# Side-chain preferences of a minibinder against a bacterial HEPN domain-containing protein

The target is a bacterial HEPN domain-containing protein.

Target sequence: MDSKPNLENLQRSGGLKAEPPDRKECDGLMRSARDRLRDAGNPLLSFASRFDLAYNAAHAIALTALRLQGYRSDKRYLVFQCLIHSADANKVQVRLLALCHERRNLAEYEGYMDEDEALLGQLMDGAITLLNKVEDVLAVHQWQ

Starting binder sequence: MSFMEEILERVKEAYELLKNGEYDADLVFDVQNIMEEIYEDEGEDDYEVRKKLKKLLEEFARYFIIEKDEEKALEQLEKGVKLVEEWLRSN

A model of the two together, with the target as the first chain:
């Protein structure tokens, strides 16, 4: 089924705001995501810092996908959930990103983040996979 | 029905579906949606139970997604059900 009707339904229900795509914004988000992913690979940084960098990279990429479809949300969870429609992400990818979102929220709530290199590794891999998908979408987008 | 009563019903449903093997790929999404609703609804009287439930549901998701350990994932849902049931009896 066409992914556009699902995003339109969310916009009509108030979950998403309609906003035309902006090339400068999307290019900036993707550049920021690439920079953050590179920095997250620095072993001198704390686990929490590497996790935050990787998480924010994944969010910027996911937001780019949503923005390319002409929508916006300030709810990070919803931006990730929309990836099934905005970037044809599979459910496994989306569940992983949502788990990372939940871990980040829990850490903010508790004031610390337990080290979890397995989770960070999967977040990094997931962000890279998503980056490649969204780069392809961006490359063929008609900016008129 | 109160917010925590609605949350209990949804956690119970997830627990029963996983326990009986009657679930699909959306089970994890359903639980993740519960966690988001808890974060967005700031009730002062239930702050501590929400905090504990969020942690149990995050552990469910981690066991299910990362560890691929459905038995331990089920245990977290069961603990979540018991936690909310006890809170509702006391409040």

All structures and effects described here are predictions, and none rests on a binding measurement.

## Contacts along binder helices 2 and 3

The first candidate carries Glu40Trp in helix 2 and scores below the starting design, which serves as the template. The binder's Glu40 forms a salt bridge with Lys75 in a target loop. With tryptophan, the model finds no reliable binding arrangement, so the new contacts are unknown. A bulky, uncharged ring may be a poor neighbour for this lysine.

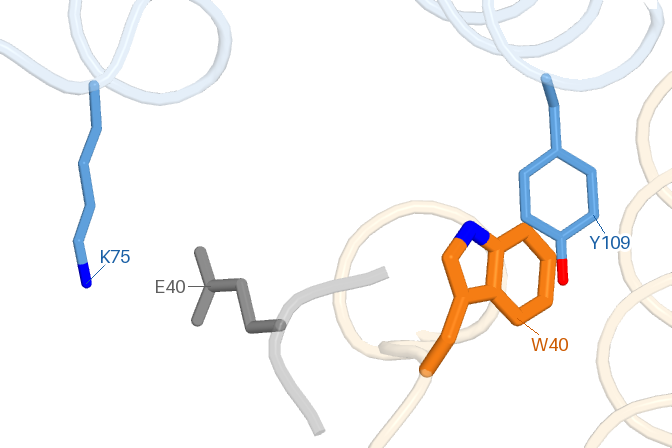
Glu40Trp overlaid on the template's pose near target Lys75 and Tyr109, with the old side chain gray, the new one orange and target residues blue. The close-ups each come from a single predicted structure, whose polar contacts are dashed; a bond that most other predictions lack is treated as absent in the text.

With Tyr39Arg, also in helix 2, the modelled interaction gets weaker. The template's tyrosine rests against target Asn105, whereas the arginine candidate cannot be placed with certainty. A flexible, charged chain probably substitutes poorly for the flat ring.

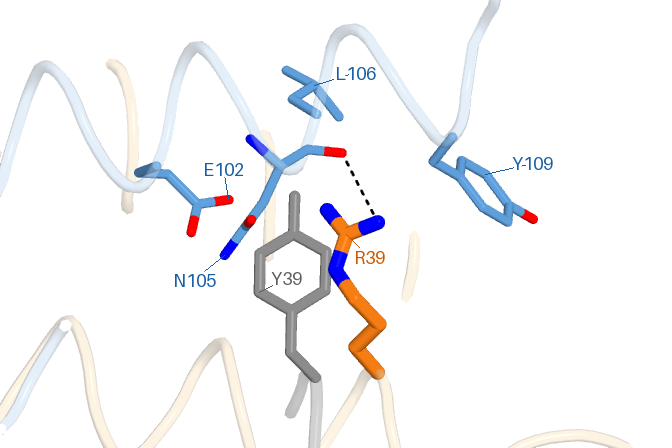
Tyr39Arg beside target Glu102, Asn105, Leu106 and Tyr109.

In helix 3, Ile65Tyr brings a predicted loss. The binder's Ile65 lies against target Arg95 and Leu99, whose hydrocarbon portions suit an aliphatic partner. Tyrosine may be too long or too polar here, although the modelled complex is too uncertain to show this.

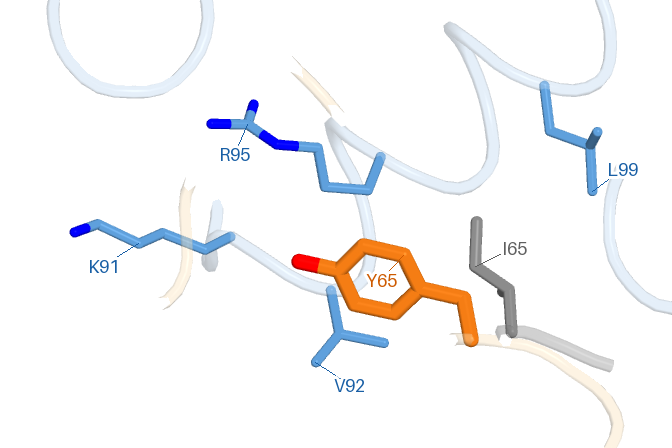
Ile65Tyr with target Lys91, Val92, Arg95 and Leu99.

The predicted effect of Arg62Met is negative. The binder's Arg62 sits close to the like charge of target Arg103, but also forms a salt bridge with target Asp116. Methionine removes the charge behind both effects and leaves no well-defined complex, suggesting that the attraction outweighs the repulsion.

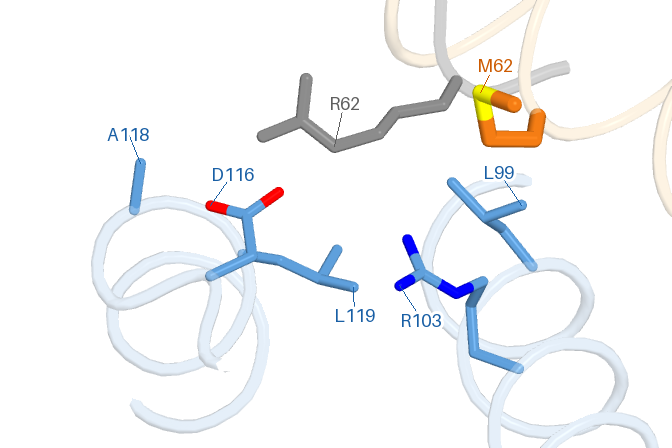
Arg62Met among target Leu99, Arg103, Asp116 and Leu119.

A candidate with Gln32Tyr is less likely to bind, by the model. The binder's glutamine hydrogen-bonds to the backbone of target Arg95 and leans on target Glu102. The tyrosine's contacts cannot be assigned, but a backbone partner offers little freedom to adjust, and a longer, rigid side chain plausibly misses it.

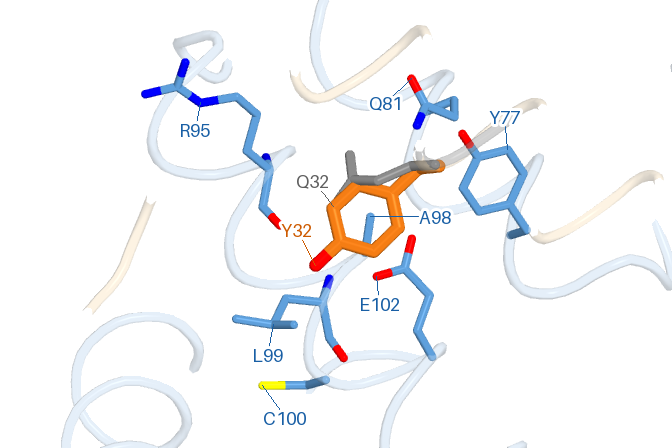
Gln32Tyr superimposed on the template's pose, near target Tyr77, Arg95, Ala98 and Glu102.

Met35Ser and Arg62Ile, made together, score below the template. They remove a methionine that lies against target Glu102 and the arginine that pairs with target Asp116, and no dependable arrangement emerges. The result agrees with that for Arg62Met, but the share of each mutation is unknown. The starting design remains the template.

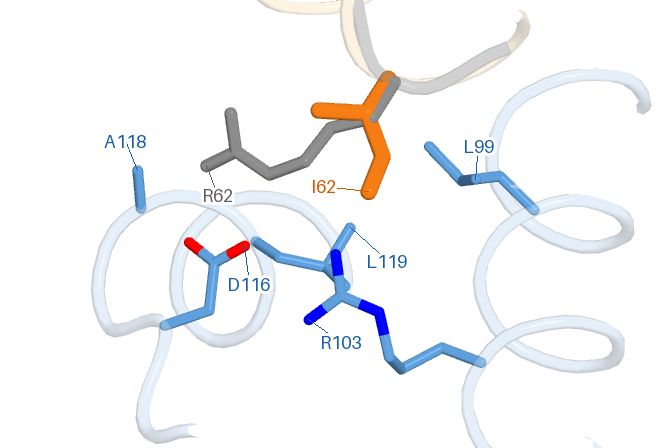
Arg62Ile laid onto the template's pose, with target Leu99, Arg103, Asp116 and Leu119.

## Around target Tyr109 and His101, and a binder loop

Lys54Asn, in helix 3, produces a large predicted gain and is carried forward. Both the old and the new side chain only graze target Tyr109, so local contacts do not explain the size of the effect. Elsewhere, binder Tyr39 gains a hydrogen bond to target Glu108, while binder Phe29 loses contact with target Ile84. The shorter, neutral residue may let the helices settle a little differently.

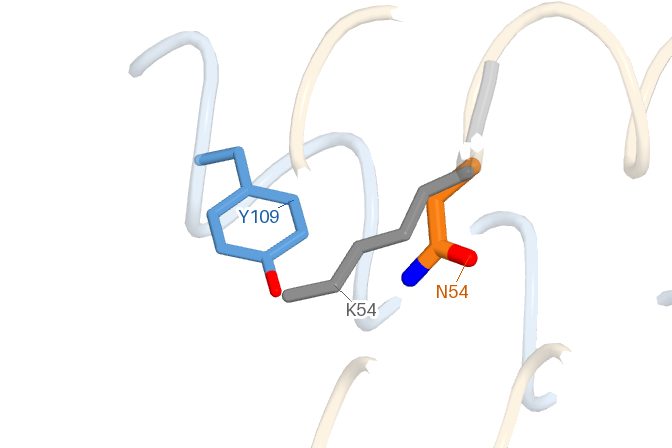
Lys54Asn next to target Tyr109.

On this new template, Glu36Tyr makes the modelled interaction much weaker. The binder's Glu36 lies against target Tyr77 and hydrogen-bonds to target His101. With tyrosine, the binder's position becomes uncertain. Its hydroxyl can form hydrogen bonds, but presumably cannot reproduce the geometry or charge of the carboxylate.

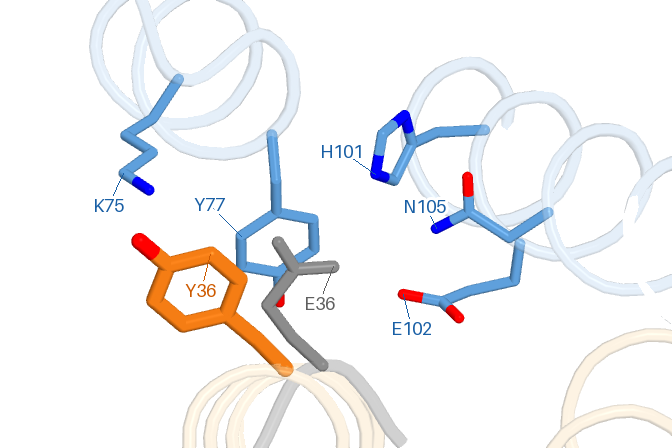
Glu36Tyr with target Lys75, Tyr77, His101, Glu102 and Asn105.

Gly43Asp, in the loop between helices 2 and 3, has a positive predicted effect and joins the template. Neither residue keeps a steady contact with the target. Binder Gln32 gains packing against target Arg95, while binder Phe29 and Ile66 lose their contacts with target Gln81 and Gln122, respectively. These shifts offer no clear explanation; an indirect effect of loop stiffness or overall charge is possible.

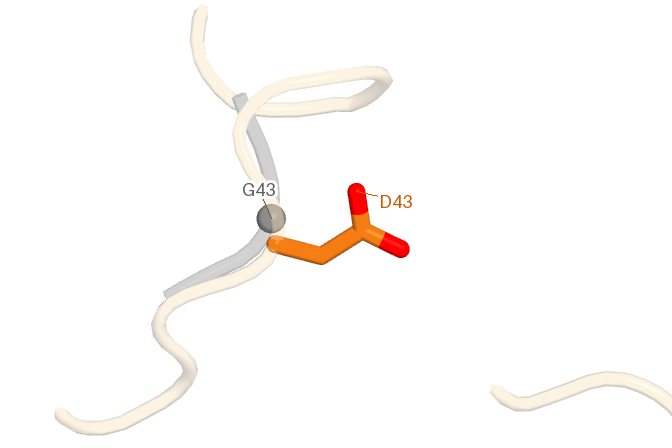
Gly43Asp in the binder, with no target residue near enough to be drawn.

The Glu36Leu candidate scores far below the template. Leucine could in principle cover target Tyr77, but it cannot make the glutamate's hydrogen bond to target His101, and the model settles on no trustworthy complex. Taken with Glu36Tyr, this suggests that the site needs a well-placed carboxylate more than hydrophobic surface.

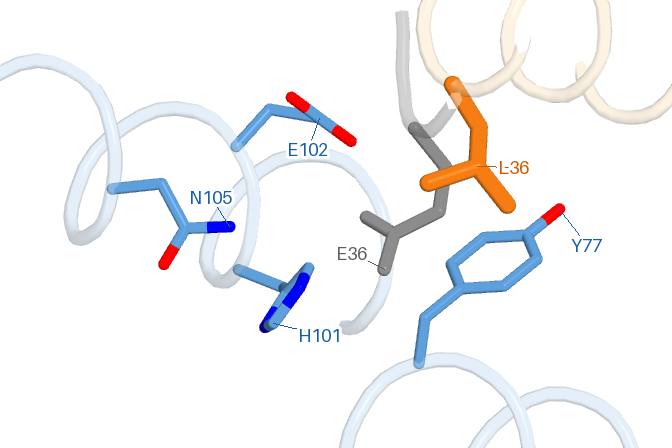
Glu36Leu facing target Tyr77, His101, Glu102 and Asn105.

## The target surface from Lys91 to Leu106

Combining Ala25Asp with Glu58Tyr makes the modelled interaction much stronger, and both mutations enter the template. The binder's Ala25, in a loop, only brushes target Lys91 and Arg95, whereas aspartate lies against Lys91 and forms a salt bridge with it. In helix 3, Tyr58 keeps the glutamate's contacts with target Leu99, Glu102 and Leu106, and trades the salt bridge to target Arg103 for packing against that residue.

An aromatic ring plausibly suits this leucine-rich patch better than a carboxylate does. In addition, binder Arg62 is no longer close to the like charge of target Arg103, and binder Ile66 regains contact with target Gln122. Because neither mutation is tested alone, the gain belongs to the pair.

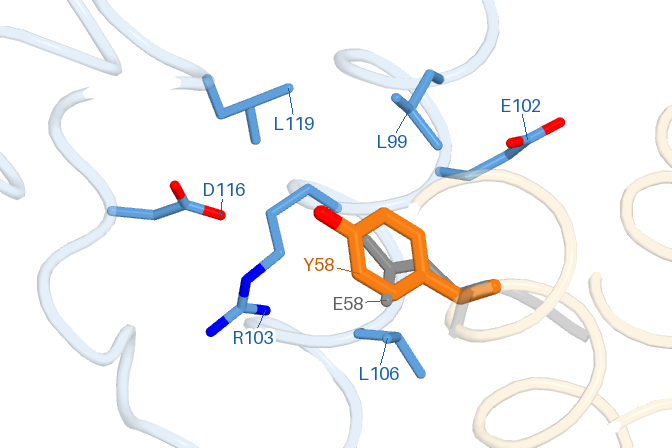
Glu58Tyr among target Leu99, Glu102, Arg103 and Leu106.

## Helix 2 opposite target Lys75, Tyr77 and Arg95

Asn33Leu leaves the predicted binding about the same and is not adopted. The binder's Asn33 makes hydrogen bonds with target Tyr77, including a backbone bond. Leucine replaces these with nonpolar contact on the same residue, while binder Gln32 loses its own contact with that tyrosine. The new packing may roughly compensate for what is given up.

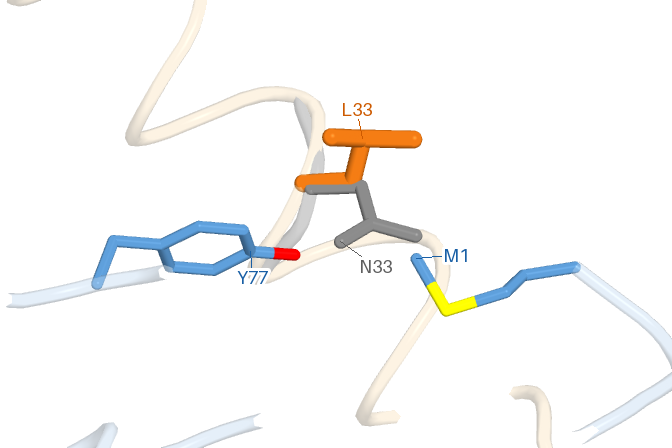
Asn33Leu near target Met1 and Tyr77.

The Val28Leu candidate scores level with the template, which keeps valine. Either side chain rests on target Arg95, so the extra carbon appears to add little. Binder Asp26 loses its salt bridge to target Lys91, and binder Phe29 parts from target Lys91 and Val94, with no evident net cost.

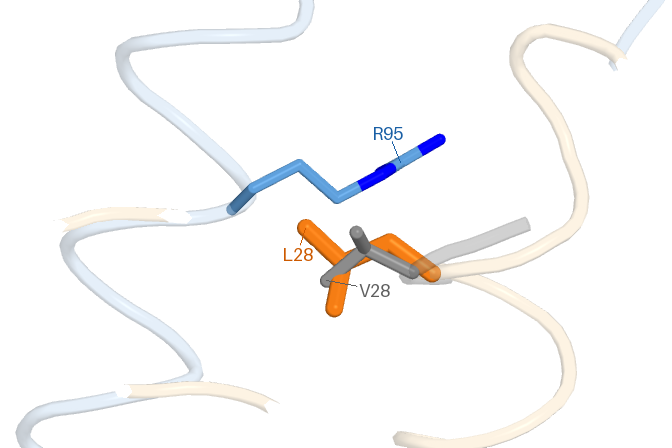
Val28Leu alongside target Arg95.

For Glu40Asp the predicted effect is neutral, and the template is unchanged. The shorter aspartate scarcely reaches target Lys75, and the salt bridge disappears. That bridge therefore seems dispensable in this template, and the earlier loss with tryptophan more likely reflects its bulk or the removal of negative charge.

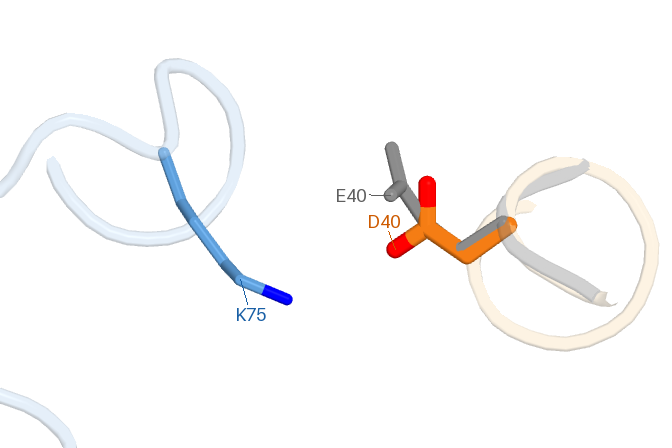
Glu40Asp opposite target Lys75.

With Phe29Glu, the binder is about as likely to bind as before, by the model, and phenylalanine is retained. Its ring contacts target Gln81, Lys91, Val94 and Arg95, whereas glutamate makes only a glancing contact with target Tyr77. Binder Asp25 also loses its packing and salt bridge with target Lys91. The contacts do not explain why these losses are tolerated.

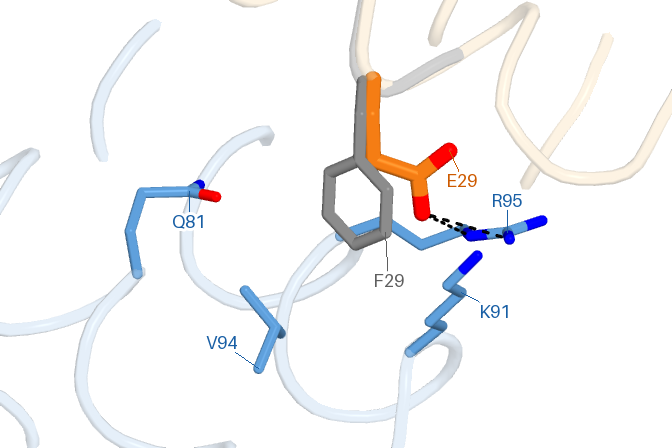
Phe29Glu with target Gln81, Lys91, Val94 and Arg95.

Val28Ile together with Asn33Asp gives neither a clear predicted gain nor a loss, and the pair is not carried forward. The binder's Ile28 stays against target Arg95, while its Asp33 preserves the hydrogen bonds with target Tyr77 and adds a salt bridge to target Lys4. Binder Asp25, however, loses its packing and salt bridge with target Lys91, so the changes may offset one another.

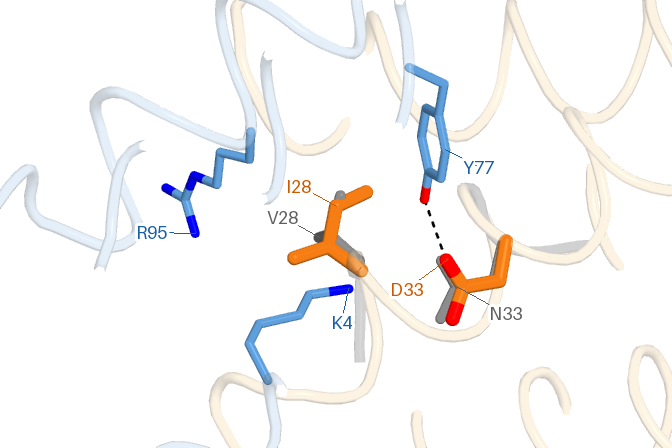
Val28Ile and Asn33Asp with target Lys4, Tyr77 and Arg95.

## The interface as a whole

The best design carries Ala25Asp, Gly43Asp, Lys54Asn and Glu58Tyr. It scores far above the starting design, and its interface is predicted with confidence.

Final binder sequence: MSFMEEILERVKEAYELLKNGEYDDDLVFDVQNIMEEIYEDEDEDDYEVRKKLNKLLYEFARYFIIEKDEEKALEQLEKGVKLVEEWLRSN

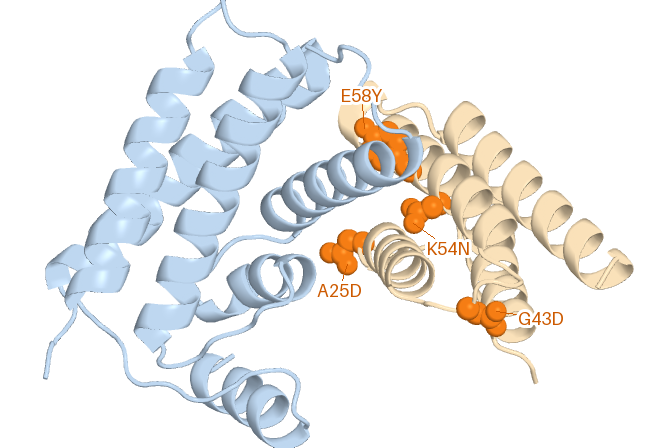
The whole final complex, with the target pale blue, the binder pale orange and the side chains that differ from the start as orange spheres.

The predictions favor a binder that engages this target through helices 2 and 3. On helix 2, the clearest preference is for glutamate at position 36, against target Tyr77 and His101. Glutamine is preferred at 32, where it reaches the backbone of target Arg95, and tyrosine at 39, beside target Asn105, Glu108 and Tyr109.

On helix 3, the model favors a short, neutral asparagine at 54, arginine at 62 to pair with target Asp116, and an aliphatic isoleucine at 65 against target Arg95 and Leu99. Tyrosine at 58, over target Leu99 and Leu106, is favored jointly with aspartate at 25, near target Lys91. Aspartate at loop position 43 also helps, apparently indirectly.

Binder positions 28, 29 and 33 tolerate the replacements tried, and position 40 accepts either acidic residue. The predictions argue against large aromatic side chains at 32, 36, 40 and 65, leucine at 36, arginine at 39, and a nonpolar residue in place of the charge at 62.